Our starting design is an antibody Fv modelled against a mostly helical face of a DprA winged helix domain-containing protein from an Acidobacteriota bacterium.

Target: MPPEADVMRRPQANFDALLQRIRTDYVETPGLRLTLAQAQRLWDLDRNACLVVLAALVDDHFLRREPDGRYVRAESSAASGSVA

Starting design: VH: QVQLLESGGKLVKPGGSLRLSCAASGFTFSSSSMIWIRQAPGKGLEWISYISSRANIKIYADSLMGRFTISRDNAKNSLYLQMNSLRTEDTAVYYCARKFYGFDDNKLTLITKLHWGQGTLVTVSS VL: DIVMTQSPLSLPVTPGEPASISCRSSQSLLFVDDLTPFEWYLQKPGQSPQLLIYLASNRESGVPDRFSGSGSGTDFTLKISRVEAEDAGVYYCMQHLQTPYTFGGGTKVEIK

In silico complex, binder last:
Amino acid sequence: MPPEADVMRRPQANFDALLQRIRTDYVETPGLRLTLAQAQRLWDLDRNACLVVLAALVDDHFLRREPDGRYVRAESSAASGSVA
Amino acid sequence: QVQLLESGGKLVKPGGSLRLSCAASGFTFSSSSMIWIRQAPGKGLEWISYISSRANIKIYADSLMGRFTISRDNAKNSLYLQMNSLRTEDTAVYYCARKFYGFDDNKLTLITKLHWGQGTLVTVSS
Amino acid sequence: DIVMTQSPLSLPVTPGEPASISCRSSQSLLFVDDLTPFEWYLQKPGQSPQLLIYLASNRESGVPDRFSGSGSGTDFTLKISRVEAEDAGVYYCMQHLQTPYTFGGGTKVEIK
């Protein structure tokens, strides 16, 4: 079975692991500001998957979406190391 | 299998206090934001509280601010609602719910929806 | 706050006939053009609410295909192509885009 089939068999655990990896990436890279397209490339995700991940993190108040469509840490956009 | 089981609902007198619990299983509890919803007898559905996955954000319906406190213990996979200064209008079935983000079992796409518990009845009466 | 307005409040329906329920939100429920955290629920007499439709148009597992949801932005519709006796109850729409999460006032469907 291809790797995609393994994801299909246990997709929820893989999705939760993806969320945790993305949280870690934002924590370890202060100031990270990503558009949807940049996030898709960084994490190798199709549009639907990336959008749902970002929506989950925005809903959880971990990220916020800026008016220009970039996703940043909700608590510290000004405290972000590279963006500040 | 995802399960949410509320407990702690009982009869209490006005002015009393009560703590509700919601036991979660079958998913990564610490990755999900959670909510409480209630329904008074013969009435509609009302969202009452929200808590983020790490418990750093808590939001309450305006009319309940100050009387109810939402909390969670991620090590015990448990969600709580502390209810103080109870009033007769707080009589309701209380539901916990998970804001689900994930894969649809019947589709090859990622979705969002609510997963509900079974409810627990709180009666506030003399 | 996002206000959810359902119509009609009461809907008597003859078995086998279609039914349609409207829900309007006071502001758009789109997240980034693609996601609409909008749901339809049925609460049968004496039961807890049952999810019928999520993301405005997706049927929950086990929900018969006579139920369909449509709409986007602010205007949403639940349709039942041929109503059955078991469909009686109160239907609610709900948004969970932003707090406070809000429900419609309900539509009571009675089977005649």

All structures and binding effects here are predicted by computer rather than measured. H: and L: mark the binder's heavy and light chains, target residues carry no prefix, and numbering is sequential along each chain.

CDR-H3 lies across Gln12, Phe15 and Val52, while CDR-H2 meets Asp60 and His61. CDR-L1 covers Leu51 and its neighbours, and both chains reach Asp59. Each design is compared with its parent, the best so far.

## Design 1: H:Asn56

H:Asn56 in CDR-H2 hydrogen-bonds to Glu75. What consequence does H:Asn56 to Asp have for binding?

Prediction: Binding becomes stronger, and this is the new parent.

The Glu75 bond disappears, and the aspartate only grazes Ser77. These contacts do not explain the gain.

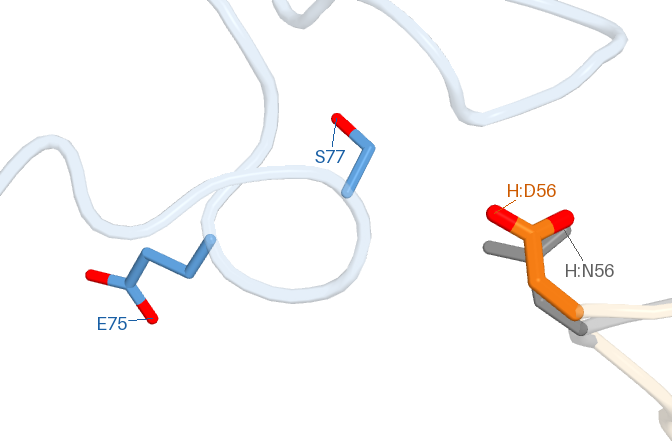
H:Asn56 to Asp beside Glu75 and Ser77, with the old side chain gray, the new one orange and target residues blue. Dashes in these pictures mark polar contacts in a single prediction; a bond that most other predictions lack is treated as absent in the text.

## Design 2: H:Thr28 and H:Ile111

H:Thr28 in CDR-H1 hydrogen-bonds to Asp16, and H:Ile111 in CDR-H3 brushes Val52. True or false: H:Thr28 to Ala with H:Ile111 to Leu would cost some binding?

Prediction: True, much binding is lost. The parent stays.

Alanine rests against Asp16, while leucine finds no lasting contact. The binder shifts, and H:Leu110 loses its Phe15 packing and its backbone bond to Asn48. Either mutation may have unsettled the fit.

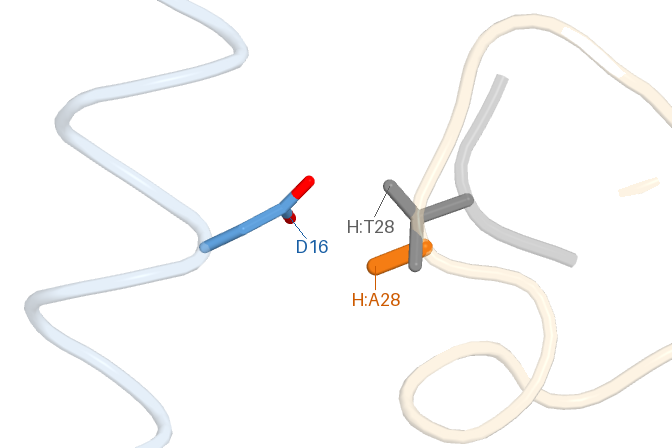
H:Thr28 to Ala beside Asp16.

## Design 3: H:Tyr101

H:Tyr101 in CDR-H3 nestles among Phe15, Val52, Ala55, Ala56 and Asp59, its backbone hydrogen-bonded to Gln12. Does binding rise after H:Tyr101 to Asp?

Prediction: No, it falls sharply, and the mutation is dropped.

No reliable bound arrangement emerges. Aspartate probably leaves a largely hydrophobic patch unfilled while bringing negative charge close to Asp59.

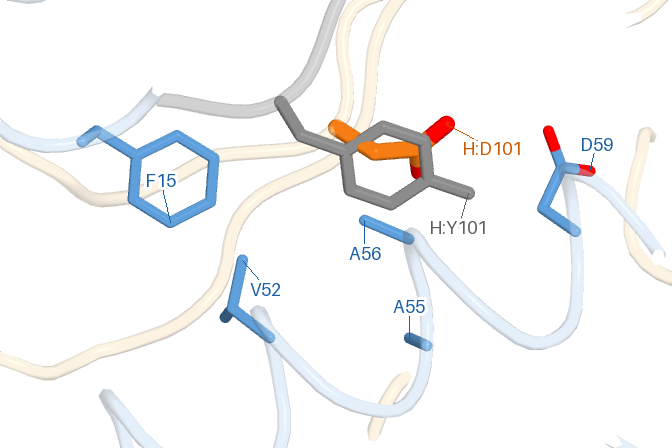
H:Tyr101 to Asp, overlaid on the parent's pose, with Phe15, Val52, Ala55, Ala56 and Asp59.

## Design 4: H:Ser33 and L:Phe31

H:Ser33 in CDR-H1 hydrogen-bonds to Asp59, and L:Phe31 in CDR-L1 leans on Ala55. Does H:Ser33 to Tyr with L:Phe31 to Trp favour or disfavour binding?

Prediction: It strongly disfavours binding. The parent stands.

The binder cannot be placed with confidence. Both side chains grow, so crowding is plausible, but we cannot separate their effects.

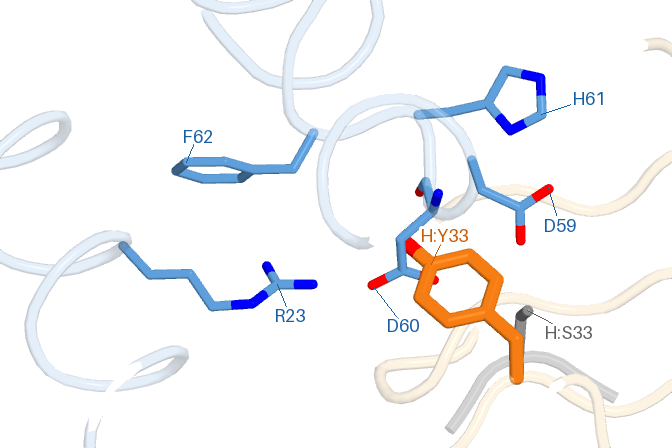
H:Ser33 to Tyr, overlaid on the parent's pose, near Asp59, Asp60 and His61.

## Design 5: H:Ser52 and L:Tyr101

H:Ser52 in CDR-H2 sits against Asp60, and L:Tyr101 in CDR-L3 hydrogen-bonds to Asp59. Where does H:Ser52 to Asp with L:Tyr101 to Asp land relative to the parent?

Prediction: Far below it, so neither is kept.

There is no dependable complex to inspect. Each mutation puts a carboxylate beside a target aspartate, which suggests charge repulsion.

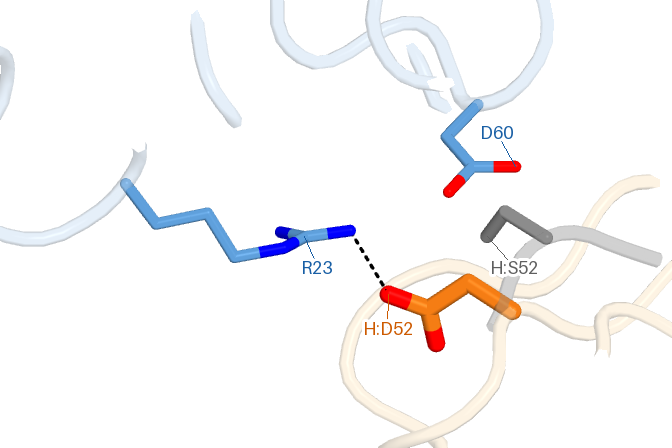
H:Ser52 to Asp near Arg23 and Asp60.

## Design 6: H:Ser31

H:Ser31 in CDR-H1 touches Asp16. What does H:Ser31 to Leu do to binding?

Prediction: Binding becomes stronger, and the leucine is carried forward.

Leucine keeps Asp16 and reaches along the helix to Leu19 and Gln20, probably burying nonpolar surface that serine cannot cover. Elsewhere, H:Thr109 gains a hydrogen bond to Asn48, while L:Asp34 loses its salt bridge to Arg47.

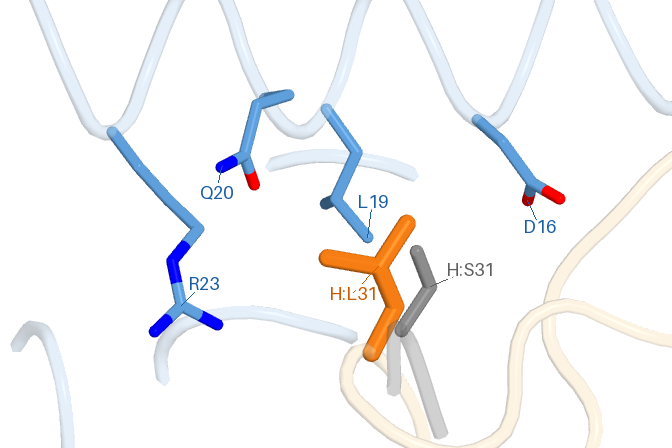
H:Ser31 to Leu with Asp16, Leu19, Gln20 and Arg23.

## Design 7: H:Lys99

H:Lys99 in CDR-H3 lies against Asp59 and forms a salt bridge with it. True or false: H:Lys99 to Arg would cost some binding?

Prediction: True, binding is lost. Lysine stays.

Arginine preserves the bridge. The H:Thr109 bond to Asn48 goes, but contacts with Pro11, Arg47 and Tyr71 appear elsewhere, so the contacts give no clear explanation. Perhaps the broader guanidinium group fits this site less comfortably.

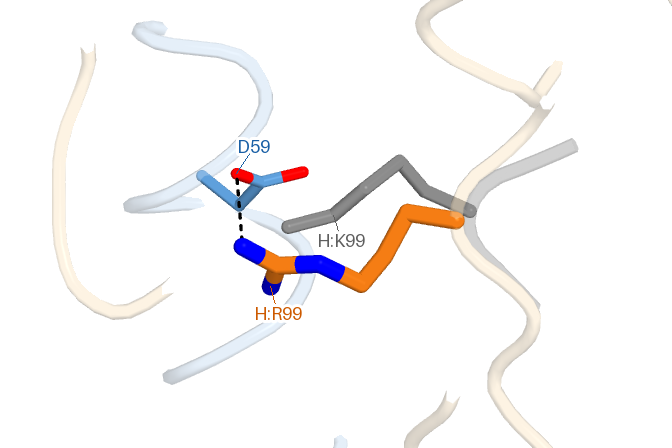
H:Lys99 to Arg beside Asp59.

## Design 8: Along CDR-H3

H:Lys99 pairs with Asp59, the H:Phe103 backbone hydrogen-bonds to Gln12, and H:Leu108 has no regular target partner. Does binding rise after H:Lys99 to Glu, H:Phe103 to Ile and H:Leu108 to Asn?

Prediction: No, it falls steeply, and the parent remains.

The binder's placement becomes uncertain. Reversing the charge facing Asp59 is the likeliest cause, although the other mutations may contribute.

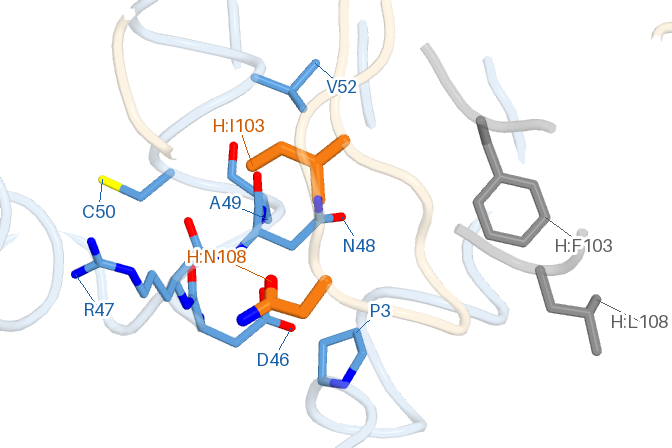
H:Phe103 to Ile and H:Leu108 to Asn, overlaid on the parent's pose, near Arg47, Asn48, Ala49 and Val52.

## Design 9: H:Leu31 and H:Phe103

H:Leu31 covers Asp16, Leu19 and Gln20, while H:Phe103 meets Gln12 through its backbone. Is binding favoured or disfavoured by H:Leu31 to Lys with H:Phe103 to Leu?

Prediction: It is heavily disfavoured. Both mutations are discarded.

No trustworthy pose results. Lysine may sit poorly near nonpolar Leu19 and positive Arg23, and losing the aromatic ring could also disturb CDR-H3.

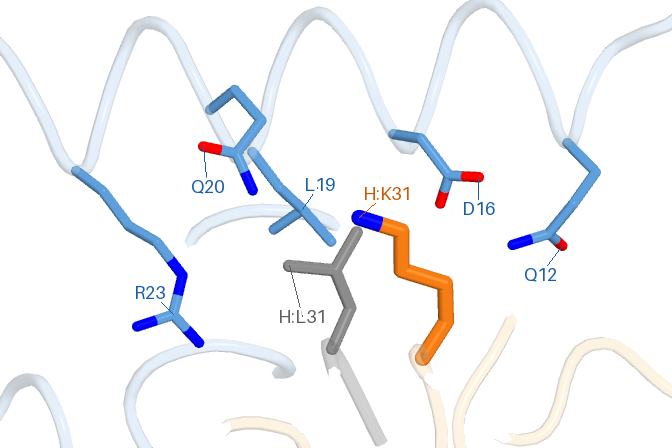
H:Leu31 to Lys with Asp16, Leu19, Gln20 and Arg23.

## Design 10: CDR-H2 and CDR-H3

H:Arg54 lies near the like charges of Arg23 and Arg73, H:Lys99 bridges to Asp59, and H:Phe100 rests on Gln12. Where do H:Arg54 to Tyr, H:Lys99 to Tyr and H:Phe100 to Leu together leave us relative to the parent?

Prediction: Far below it. None is carried forward.

The modelled complex is too uncertain to read. Tyrosine cannot form the Asp59 salt bridge, a plausible cost, though this design does not isolate it.

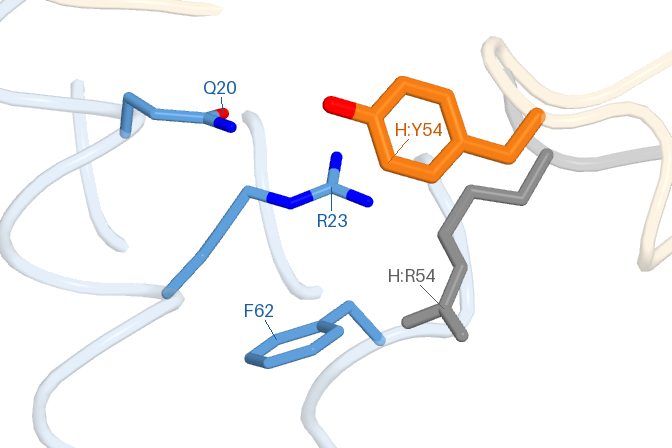
H:Arg54 to Tyr, overlaid on the parent's pose, with Gln20, Arg23 and Phe62.

## Design 11: H:Tyr101 and L:Asp33

H:Tyr101 spans Phe15, Val52, Ala55, Ala56 and Asp59, and L:Asp33 in CDR-L1 forms a salt bridge with Arg47. What happens to binding after H:Tyr101 to Ile with L:Asp33 to Gly?

Prediction: It becomes much weaker, so we keep the parent.

Isoleucine reaches only Ala55 and Ala56, glycine just skims Leu51, and the binder shifts. Hydrophobicity alone may not replace the tyrosine's reach, though losing the salt bridge could matter too.

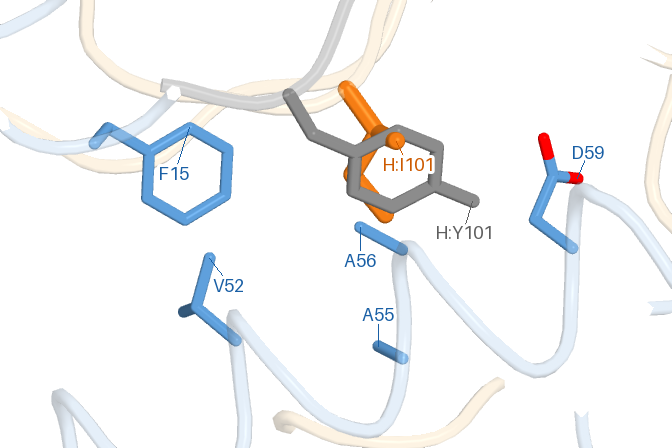
H:Tyr101 to Ile with Phe15, Val52, Ala55, Ala56 and Asp59.

## Design 12: H:Leu31 and H:Leu110

H:Leu31 contacts Asp16, Leu19 and Gln20. H:Leu110 in CDR-H3 touches Phe15, Ala49 and Val52, with a backbone bond to Asn48. True or false: H:Leu31 to Ile with H:Leu110 to Arg would cost some binding?

Prediction: False; binding is about the same. The parent is retained.

Isoleucine keeps its predecessor's partners and adds Arg23, while arginine lies along Asn48, Leu51 and Val52. Hydrogen bonds to Gln12, Asn48 and Asp59 are lost as new packing appears, so gains and losses may cancel.

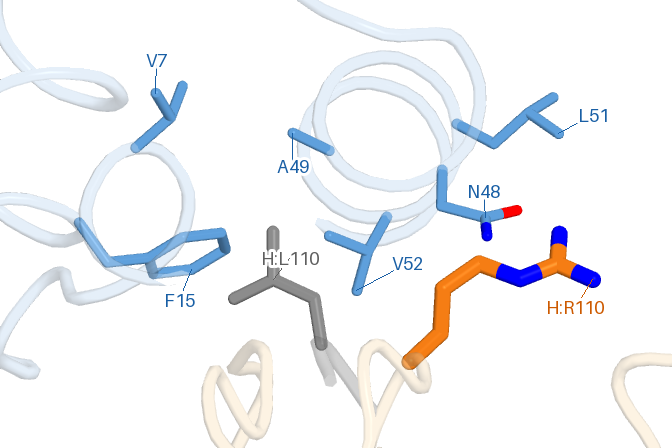
H:Leu110 to Arg with Phe15, Asn48, Ala49, Leu51 and Val52.

## Design 13: H:Ile57 and L:Asp34

H:Ile57 in CDR-H2 rests on His61, while L:Asp34 in CDR-L1 now has no persistent target contact. Does binding rise after H:Ile57 to Val with L:Asp34 to Glu?

Prediction: Yes, it rises. Both mutations join the parent.

Valine still meets His61. Glutamate lies against Leu51 and takes over the Arg47 salt bridge from L:Asp33, although CDR-H3 loses hydrogen bonds to Asn48. The acid's longer reach may help, but so may the valine.

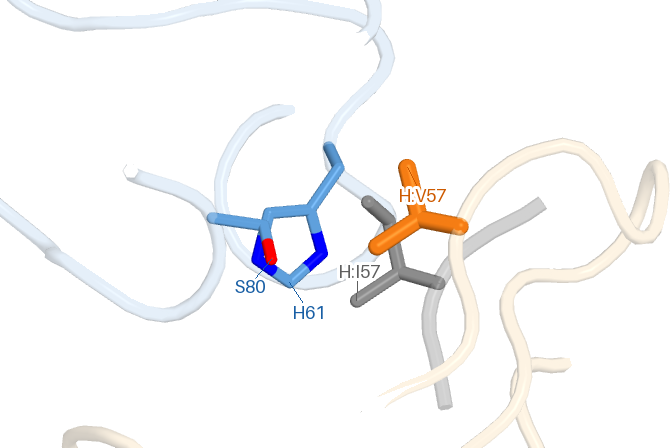
H:Ile57 to Val with His61 and Ser80.

## Design 14: CDR-H1, CDR-H3 and CDR-L3

H:Thr28 hydrogen-bonds to Asp16, H:Leu110 touches Phe15, Asn48, Ala49 and Val52, and L:Leu97 makes no sustained target contact. Do H:Thr28 to Ile, H:Leu110 to Ile and L:Leu97 to Ile together favour or disfavour binding?

Prediction: They favour binding, giving a new parent.

H:Ile28 sits against Asp16, so the threonine's hydrogen bond appears dispensable. H:Ile110 covers Asn48, Leu51 and Val52, while L:Ile97 remains unengaged. H:Phe103 trades its Gln12 bond for contact with Val52, and L:Val32 moves from Leu51 to Ala55 and Val58. Better nonpolar packing is a likely reason, with no single mutation earning the credit.

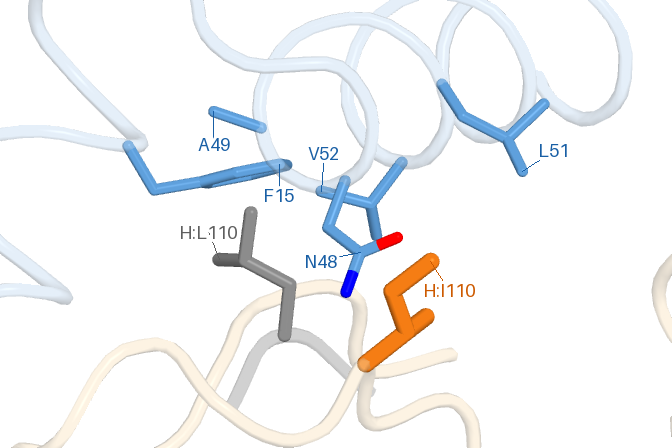
H:Leu110 to Ile with Phe15, Asn48, Ala49, Leu51 and Val52.

## Design 15: CDR-H2, CDR-H3 and CDR-L1

H:Arg54 sits near Arg23, H:Leu108 grazes Asn48, and L:Leu35 lightly touches Leu51 and Ala55. Where does a design with H:Arg54 to Gln, H:Leu108 to Gln and L:Leu35 to Arg land relative to the parent?

Prediction: Far below it, and the parent holds.

The new side chains scarcely engage the target, and packing against Leu19, Leu51 and Asp59 is lost elsewhere. Any relief of repulsion near Arg23 seems outweighed, perhaps because the replaced residues help position their loops.

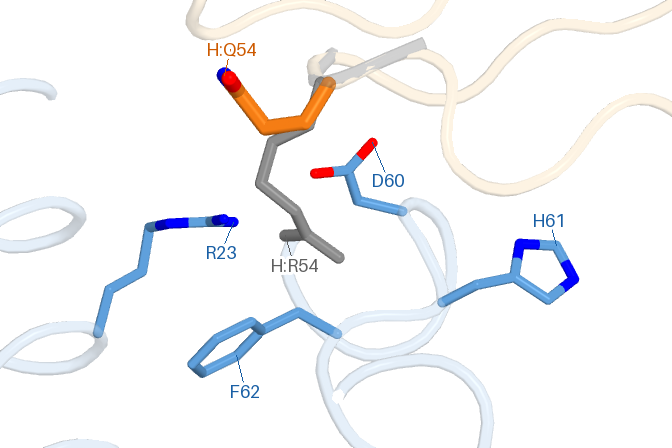
H:Arg54 to Gln with Arg23, Asp60, His61 and Phe62.

## What does this target want?

Design 14 is the best overall, predicted to bind far better than the start. It carries H:Thr28 to Ile, H:Ser31 to Leu, H:Asn56 to Asp, H:Ile57 to Val, H:Leu110 to Ile, L:Asp34 to Glu and L:Leu97 to Ile.

Final design: VH: QVQLLESGGKLVKPGGSLRLSCAASGFIFSLSSMIWIRQAPGKGLEWISYISSRADVKIYADSLMGRFTISRDNAKNSLYLQMNSLRTEDTAVYYCARKFYGFDDNKLTIITKLHWGQGTLVTVSS VL: DIVMTQSPLSLPVTPGEPASISCRSSQSLLFVDELTPFEWYLQKPGQSPQLLIYLASNRESGVPDRFSGSGSGTDFTLKISRVEAEDAGVYYCMQHIQTPYTFGGGTKVEIK

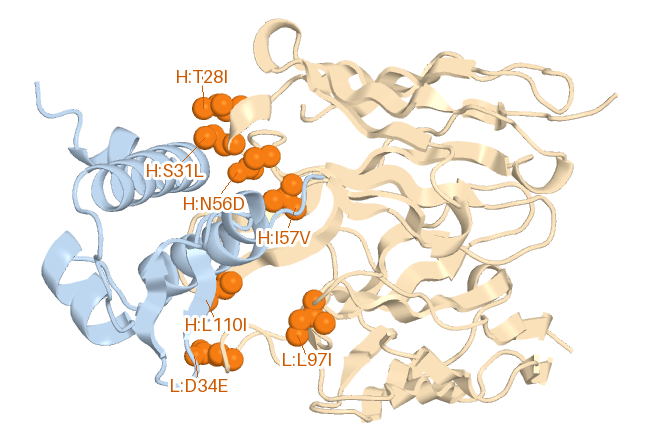
The final complex, with the target pale blue, the binder pale orange and side chains that differ from the start as orange spheres.

The predictions favour a large aromatic, H:Tyr101, on the patch around Phe15 and Val52, and a positive charge facing Asp59, with H:Lys99 preferred to arginine. H:Tyr50 and H:Ser53 supply hydrogen bonds to the stretch from Asp59 to His61, though neither is varied here.

Around that centre, they favour aliphatic H:Leu31 against Leu19 and, for unclear reasons, H:Asp56. Branched nonpolar residues at H:28, H:57 and H:110, and L:Glu34 reaching Arg47, are supported only in combination.

They argue against shrinking H:Tyr101 and, on the evidence of combined mutations, against placing acids beside Asp59 or Asp60, enlarging H:Ser33 and L:Phe31 together, or assuming that residues with little target contact are free to change.